Substitutions in an antibody Fv against a Morganella YgiT-type zinc finger protein

Target sequence: MKDMESCPVCGEGSLHPAQEEVEIEYKSEKHSVTLMSHICDECGSEIATREDAKRNKDTVIALHQERDSRR

Starting Fv: VH: QVQLVQSGAEVKKPGASVKVSCKASGYTSTDIFLHWVRQAPGQGLEWMGTIFIDIGKANYAQKFQGRVSMTRDTSTSTVYMELSSLRYEDTAVYYCARNQRRGADDYGRIRGDYLAYWGQGTLVTVSS VL: QSVLTQPASVSGSPGQSITISCTGTSSDLGYGNYVSWYQQHPGKAPKLMIYEVSKRASGVSSRFSGSKSGNTASLTISGLQAEDEADYYCFSQVSARYRVFGGGTKLTVL

Folding the sequences together gives this model.
């Protein structure tokens, strides 16, 4: 069920999916990952929804696991 | 890096319309705002409006409401500003400018737009 | 209509510090409203100097700093140099939909 039609910050705009390439460091190596967020089409607030946060966490965990598996 | 390249200078008569283009290169994200700002000779900067590129939703300064239209073509990474019913006082340099993608951040307060990248400007002269 | 008020001009000598103010109403510059500052040399496009009140844009000298207290934002330039002579504008998102520039300040370096 969709419950993000109105921006929780300004109450006027709608949230739209967005993504950004972010560099993170793990075990002295830099990695590029794609993180998800939502942006309000009026005020421009950028928000990580519950789903965004879960996906972003899973992305980082997968990166750490991949790095940890190298010999 | 993001570069904004605008269309060339124009000379128009009063009552005509002008359409200025702003083409982005380097980074083509659509989850940002693009703004139009003008500056009459010897005057300050004047915000005209903004367009959220993803869906083409525009907000215009009240002064220009009814005379300005902002549109985009995401396939060419180009935004347009059209100003109609031109008057002598519309003689100005017209700039496009865009905010910078601000990153994924859990904190959802209003951070405000800032204009990180600017086009070179387009002189529009309204002359009879 | 929202208005951000700046002094029309300020001046200083090389090596001095100067401050440019930008004042609005509480709804325009109150808590939560962010300000950015732009430098413009004659014939050139504006350049972002400060965003989110106090953050320097990439490549901007540490001589430039920004702050906000109540309904007034300030741009401070220390160690004033001849190339700092320019026009300076504040900018704020004054509501969800609307943004506004200050009237601009001409800085003269004497």
């Amino acid at each position: 069920m969709k419950d993000m039609e109105s921006c929780p910050v300004c109450g006027e705009g709608s949230l739209h999916p967005a993504q950004e390439e972010v560099e993170i460091e793990y075990k002295s190596e830099k990695h590029s990952v794609t993180l998800m967020s939502h942006i309000c089409d009026e005020c421009g607030s950028e928000i990580a929804t519950r789903e965004d946060a879960k996906r972003n966490k899973d992305t980082v965990i997968a990166l750490h696991q991949e790095r940890d598996s190298r010999r | 890096q993001v570069q904004l390249v605008q269309s060339g200078a124009e000379v128009k008569k009063p009552g005509a319309s002008v359409k200025v283009s702003c083409k982005a290169s380097g980074y083509t994200s659509t989850d940002i705002f693009l703004h139009w700002v003008r500056q009459a000779p010897g005057q300050g900067l004047e915000w005209m409006g903004t367009i959220f590129i993803d869906i083409g939703k525009a907000n215009y300064a009240q002064k220009f409401q009814g005379r300005v239209s902002m549109t985009r073509d995401t396939s060419t990474s180009t935004v347009y500003m059209e100003l109609s019913s031109l008057r002598y006082e519309d003689t100005a340099v017209y700039y496009c400018a865009r905010n910078q993608r601000r990153g994924a951040d859990d904190y959802g307060r209003i951070r405000g737009d800032y204009l990180a990248y600017w086009g070179q400007g387009t002189l529009v002269t309204v002359s009879s | 209509q929202s208005v951000l008020t700046q002094p029309a001009s300020v001046s200083g000598s090389p090596g001095q510090s100067i401050t440019i103010s930008c004042t609005g109403t509480s709804s325009d510059l109150g808590y939560g409203n962010y300000v950015s500052w732009y430098q413009q040399h004659p014939g050139k496009a504006p350049k972002l100097m400060i965003y989110e009140v106090s953050k320097r844009a990439s490549g901007v000298s540490s001589r430039f700093s920004g702050s906000k207290s109540g309904n007034t934002a300030s741009l401070t330039i220390s160690g004033l140099q001849a190339e700092d002579e320019a026009d300076y504008y504040c900018f704020s998102q004054v509501s969800a939909r609307y943004r506004v520039f200050g009237g601009g300040t001409k800085l003269t370096v004497l």

The site spanned strands around His16 to Glu20 and Ser37 to Glu46, plus loops bearing Cys10 and Cys43. Acidic residues, including Asp41, Glu42 and Glu46, surrounded the hydrophobic Ile39. Antibody residues are labelled HC (heavy chain) or LC (light chain), with sequential numbering along each chain; unlabelled residues are the target's. All structures and binding effects described here were computed, and none was measured.

1. Glutamate in place of HC Tyr107 increased predicted affinity and gave a new running best. Neither side chain touched the target steadily. HC Ala104 gained contact with Ile47 and Ala48, while HC Arg101 lost its salt bridge to Glu20. The benefit may have come indirectly, through the shape of CDR-H3.

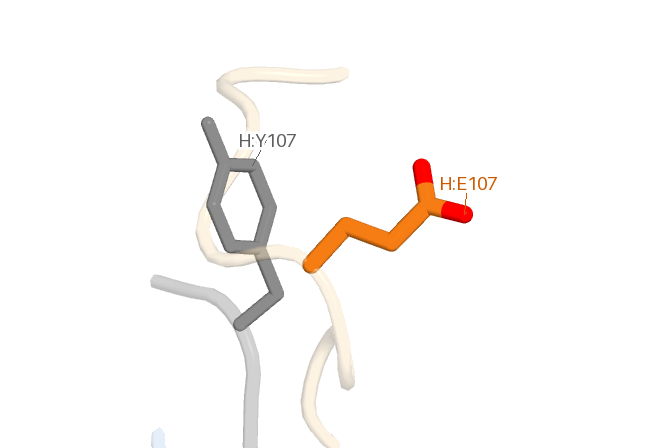
Glutamate in place of HC Tyr107, overlaid, with the old side chain gray and the new orange; target residues, blue in close-ups, are too distant to appear. Each close-up shows one of several predicted models, with close polar atoms joined by dashes; the text follows the consensus of the predictions, so the two can differ.

2. With asparagine in place of HC Phe52, valine in place of HC Arg102 and aspartate in place of LC Tyr31, predicted affinity decreased sharply. No reliable complex emerged. Previously, the phenylalanine had rested against His16, Ile39 and Asp41, the arginine's backbone had bonded to Glu46, and the tyrosine had touched Cys43. Losing aromatic surface and adding negative charge near an acidic site could both have hurt.

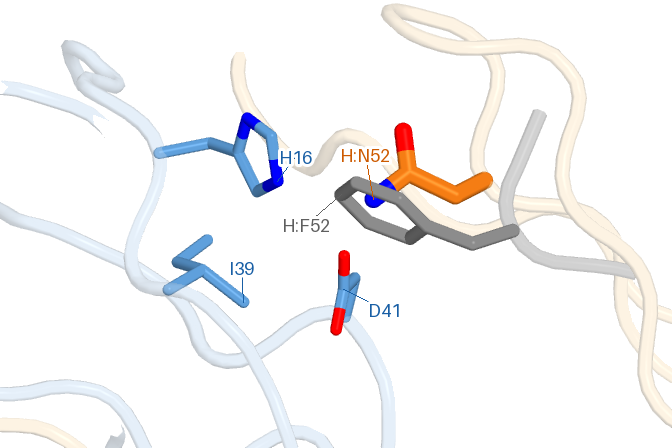
Asparagine in place of HC Phe52, with His16, Ile39 and Asp41.

3. Proline in place of HC Gly103 made a poorer predicted binder. The backbone hydrogen bond to Glu46 disappeared, as did the contacts of HC Ala104 with Ile47 and Ala48. Proline lacks an amide hydrogen and restricts the backbone, either of which could have disrupted the fit.

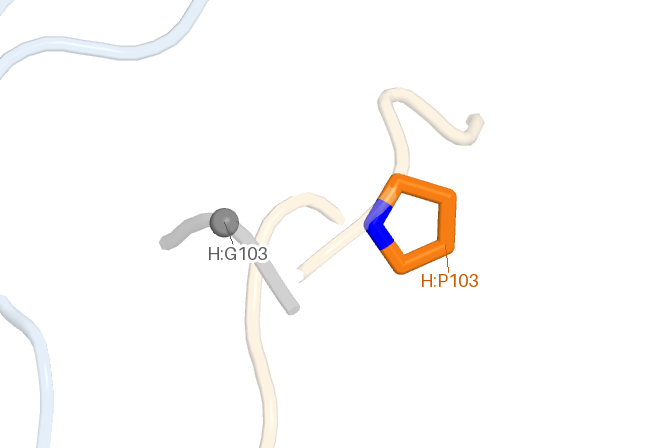
Proline in place of HC Gly103, overlaid, with no target residue near enough to draw.

4. Valine in place of both HC Ile55 and HC Asp105, with arginine in place of LC Tyr31, had a positive predicted effect and became the running best. HC Val105 formed a backbone-to-backbone hydrogen bond with Glu46, which the aspartate had only grazed, so relief of charge repulsion may have helped. HC Val55 kept His16 but lost Asp41, and LC Arg31 gave up the contact with Cys43.

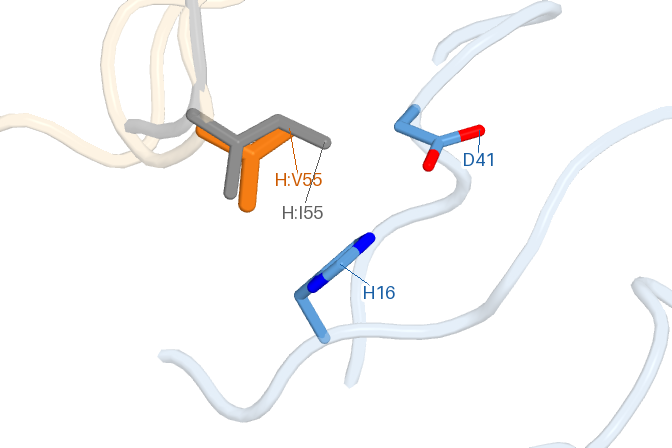
Valine in place of HC Ile55, with His16 and Asp41.

5. Glycine in place of HC Asp54, leucine in place of HC Val55 and lysine in place of HC Arg101 greatly decreased predicted affinity. The lysine kept a hydrogen bond to the Gln19 backbone but lost Ser37, Ile39 and the Glu46 salt bridge. Arginine's broad guanidinium group probably bridged these partners better. The leucine reached Asp41, while the glycine made no lasting contact.

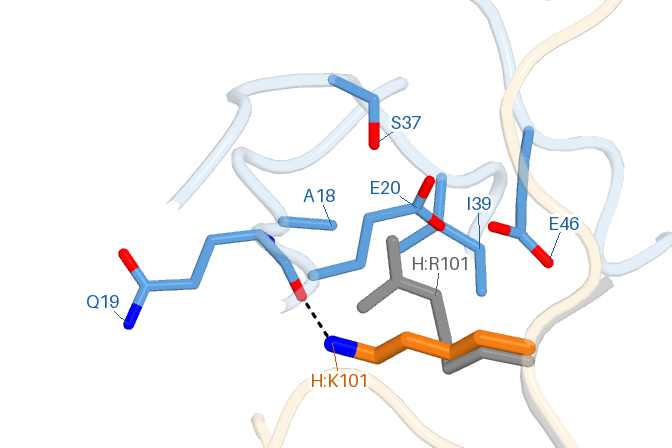
Lysine in place of HC Arg101, with Gln19, Ser37, Ile39 and Glu46.

6. The predicted effect of leucine in place of HC Phe33, asparagine in place of HC Lys57 and arginine in place of HC Val105 was strongly negative. The variant could not be placed reliably on the target. It lacked the ring that had covered Asp41, Glu42 and Gly44 and the charge that had paired with Asp41 and Glu42, both plausible causes.

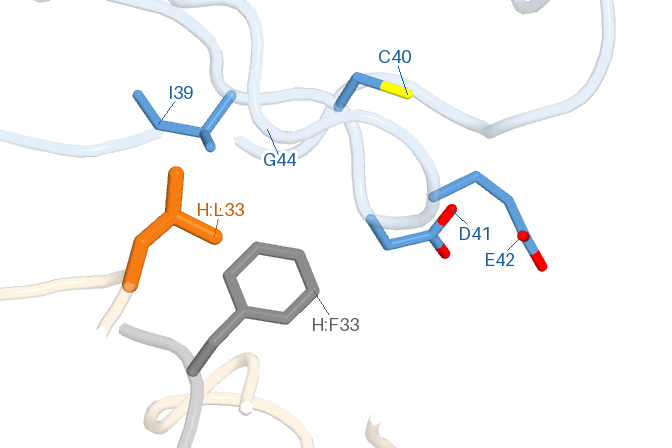
Leucine in place of HC Phe33, with Asp41, Glu42 and Gly44.

7. Serine in place of HC Asn59, methionine in place of HC Arg101 and lysine in place of HC Gly108 lowered predicted affinity. The shorter serine lost the hydrogen bond to Glu42, and the uncharged methionine kept none of arginine's polar bonds. The lysine only brushed Glu46, apparently too little to compensate, and HC Val105 lost its backbone bond.

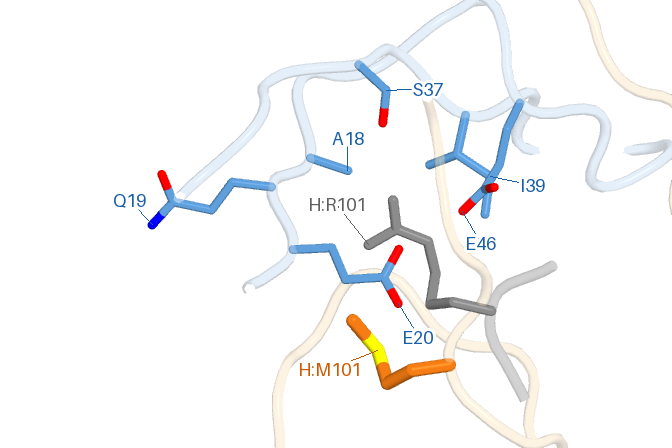
Methionine in place of HC Arg101, with Gln19, Ser37, Ile39 and Glu46.

8. Valine in place of HC Lys57, asparagine in place of HC Ala104 and tyrosine in place of LC Gln93 gave a much poorer predicted binder. Its binding position was uncertain. The original residues had supplied, respectively, salt bridges to Asp41 and Glu42, contact with Ile47, and a hydrogen bond to the Cys43 backbone. Removing the lysine's charge was again a possible cause.

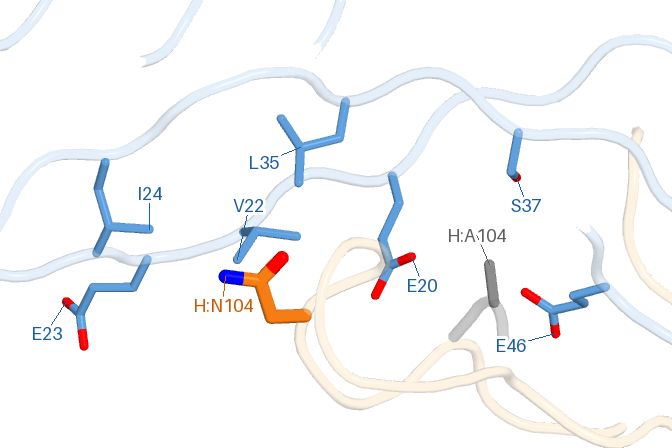
Asparagine in place of HC Ala104, overlaid on the earlier pose, with nearby Leu35, Ser37 and Glu46.

9. Predicted affinity increased with lysine in place of HC Asp54, isoleucine in place of HC Val55 and threonine in place of HC Arg109, and this variant became the running best. Where aspartate had made only glancing contact, lysine lay against His16 and hydrogen-bonded to the Pro17 backbone. The restored isoleucine recovered Asp41, while position 109 remained marginal beside Val9. A closer CDR-H2 fit plausibly explained the gain.

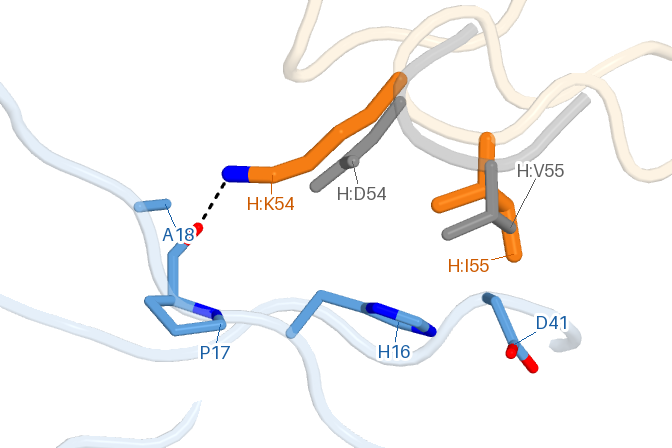
Lysine in place of HC Asp54 and isoleucine in place of HC Val55, with His16, Pro17 and Asp41.

10. Isoleucine in place of HC Phe52, valine in place of HC Arg102 and serine in place of LC Arg97 caused a large decrease in predicted affinity. No dependable complex formed. The substitutions removed the ring over Ile39, an arginine contacting Cys43, Gly44 and Glu46, and a salt bridge partner for Glu42. Their separate costs remained unknown.

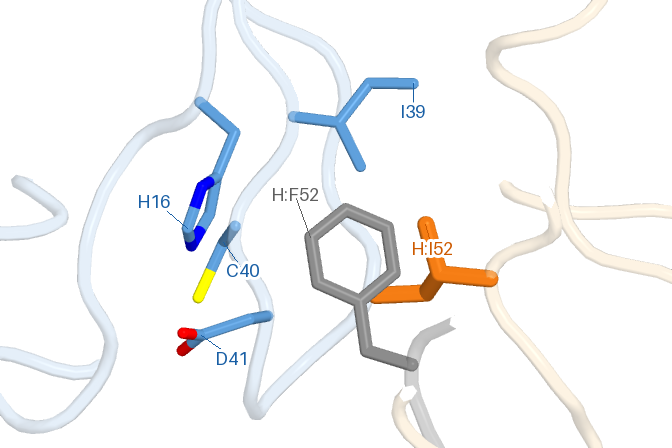
Isoleucine in place of HC Phe52, with His16, Ile39 and Asp41.

11. With tyrosine in place of HC Arg101, lysine in place of HC Arg102 and isoleucine in place of HC Val105, the Fv was a far poorer predicted binder. The tyrosine touched Ile39 and Glu46 but lost all of arginine's polar bonds. The lysine kept only the backbone bond to Glu46, and the isoleucine left Glu46 for the target's Asn56 and Lys57. New contacts, including a salt bridge from HC Arg98 to Glu20, apparently fell short of replacing the old network.

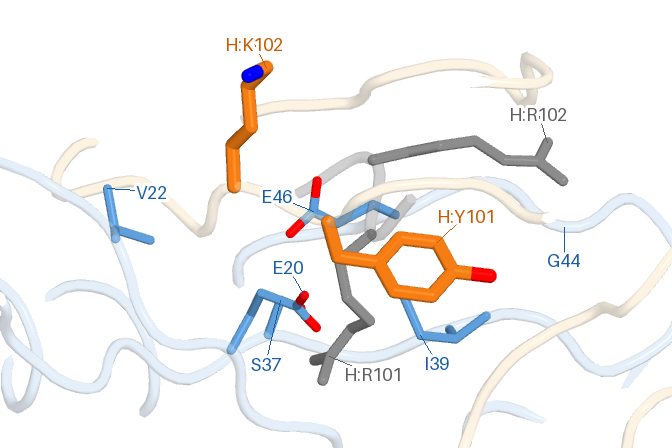
Tyrosine in place of HC Arg101 and lysine in place of HC Arg102, overlaid, with Glu20, Ile39, Gly44 and Glu46.

12. Tyrosine in place of HC Phe52, isoleucine in place of HC Val105 and leucine in place of LC Arg97 had a negative predicted effect. The tyrosine preserved the ring's contacts, so the cost probably lay elsewhere. The isoleucine lost the Glu46 backbone bond and the leucine lost the Glu42 salt bridge. Hydrogen bonds from HC Asn59 and LC Gln93 also vanished, despite gains along CDR-H3.

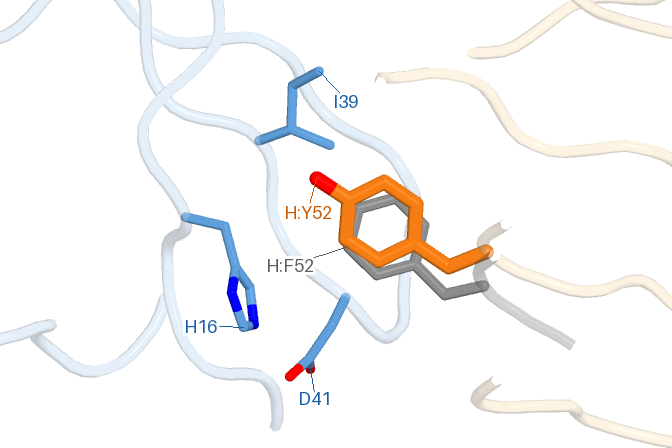
Tyrosine in place of HC Phe52, with His16, Ile39 and Asp41.

13. Predicted affinity decreased with glutamate in place of HC Asp31, asparagine in place of HC Gly103 and proline in place of HC Ala104. The glutamate retained Ala18 and Ile39, the asparagine kept the Glu46 bond, and both CDR-H3 positions gained contacts. These did not explain the decline, though CDR-H2 loosened at Pro17 and Asp41.

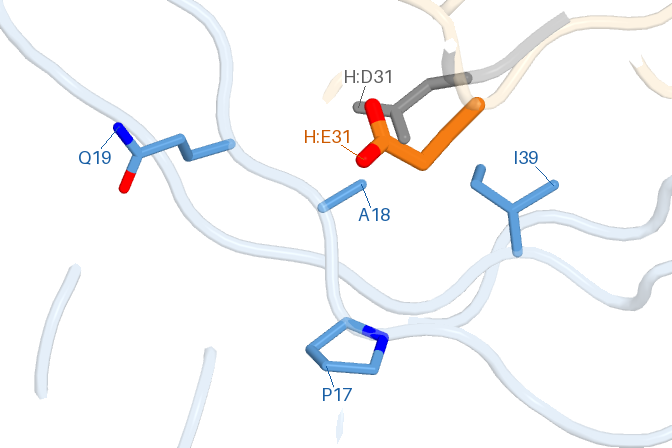
Glutamate in place of HC Asp31, with Ala18 and Ile39.

14. Glutamate in place of HC Asp31, tryptophan in place of LC Gln93 and serine in place of LC Arg97 reduced predicted affinity steeply. The glutamate lost Ile39, and the serine left Glu42 untouched. The tryptophan leaned against Cys10 and Cys43 without glutamine's hydrogen bond, suggesting that bulk could not replace the polar contacts of CDR-L3.

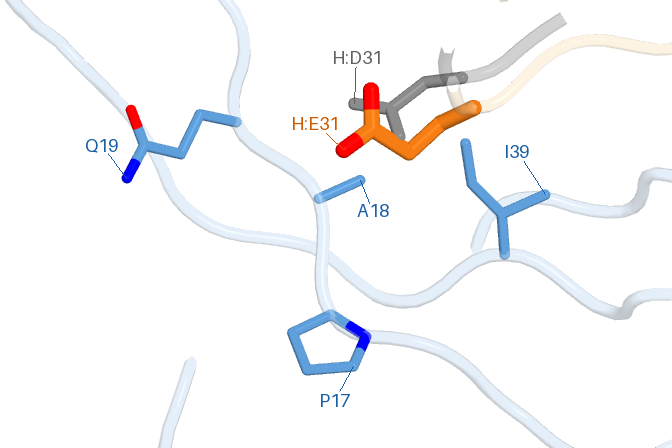
Glutamate in place of HC Asp31, with Pro17, Ala18, Gln19 and Ile39.

15. Glutamate in place of HC Arg101, proline in place of HC Arg102 and lysine in place of HC Ile110 produced a much poorer predicted binder. The glutamate made no steady contact, probably repelled by Glu20 and Glu46. The proline touched Ile39 but lost the bonds to Cys43 and Glu46, while the lysine preserved contact with Val9.

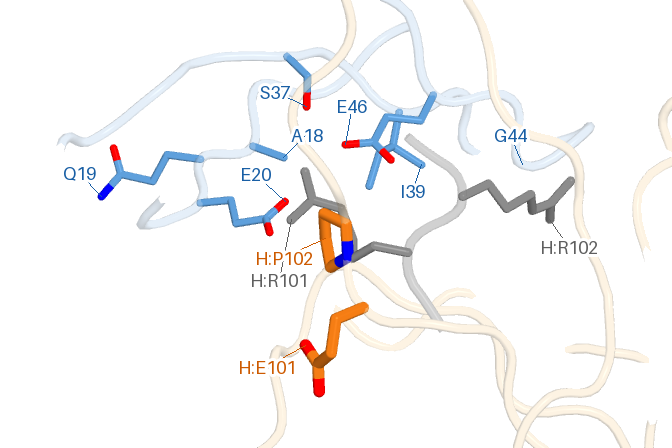
Glutamate in place of HC Arg101 and proline in place of HC Arg102, with Glu20, Ile39 and Glu46.

16. Tyrosine in place of LC Gln93, on its own, decreased predicted affinity. The ring touched Cys43, but the hydrogen bond to that residue's backbone was lost. LC Ala96 shifted from Cys10 toward Glu42, and LC Arg97 lost its salt bridge, suggesting that the larger side chain disturbed the loop.

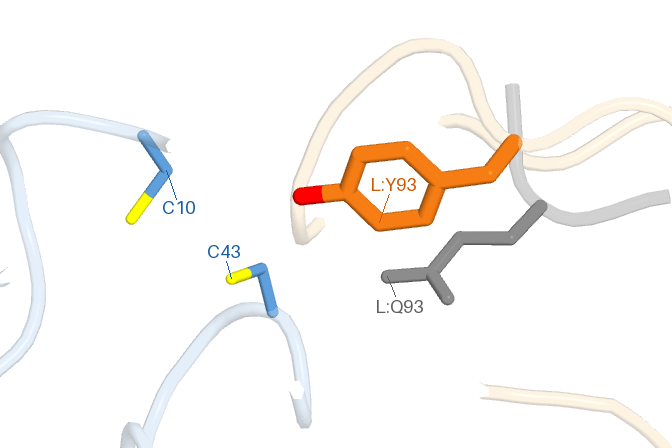
Tyrosine in place of LC Gln93, with Cys10 and Cys43.

The best design came from step 9 and carried HC Lys54, HC Val105, HC Glu107, HC Thr109 and LC Arg31. It was a far better predicted binder than the starting Fv, with a moderately confident modelled interface.

Final Fv: VH: QVQLVQSGAEVKKPGASVKVSCKASGYTSTDIFLHWVRQAPGQGLEWMGTIFIKIGKANYAQKFQGRVSMTRDTSTSTVYMELSSLRYEDTAVYYCARNQRRGAVDEGTIRGDYLAYWGQGTLVTVSS VL: QSVLTQPASVSGSPGQSITISCTGTSSDLGRGNYVSWYQQHPGKAPKLMIYEVSKRASGVSSRFSGSKSGNTASLTISGLQAEDEADYYCFSQVSARYRVFGGGTKLTVL

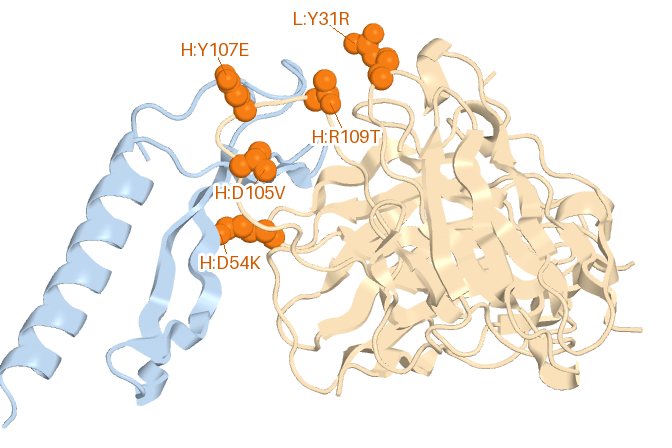
The final complex, with the target pale blue, the Fv pale orange and side chains that differ from the start as orange spheres.

For this target, the predictions favored positive charges facing the acidic residues: HC Arg101 at Glu20 and Glu46, HC Lys57 at Asp41 and Glu42, and LC Arg97 at Glu42. They favored aromatic rings at HC 33 and 52 over the Ile39 to Gly44 region, with HC Lys54 and HC Ile55 beside His16. Hydrogen bonds completed the fit, from HC Asn59 to Glu42, from HC Arg102 and LC Gln93 to the Cys43 backbone, and from the backbone of HC Arg102, HC Gly103 and HC Val105 to Glu46.

The clearest substitutions to avoid, each tested alone, were proline at HC 103 and tyrosine at LC 93. Variants that replaced the key basic residues or removed either ring also fared worse in the predictions, though always with other substitutions alongside.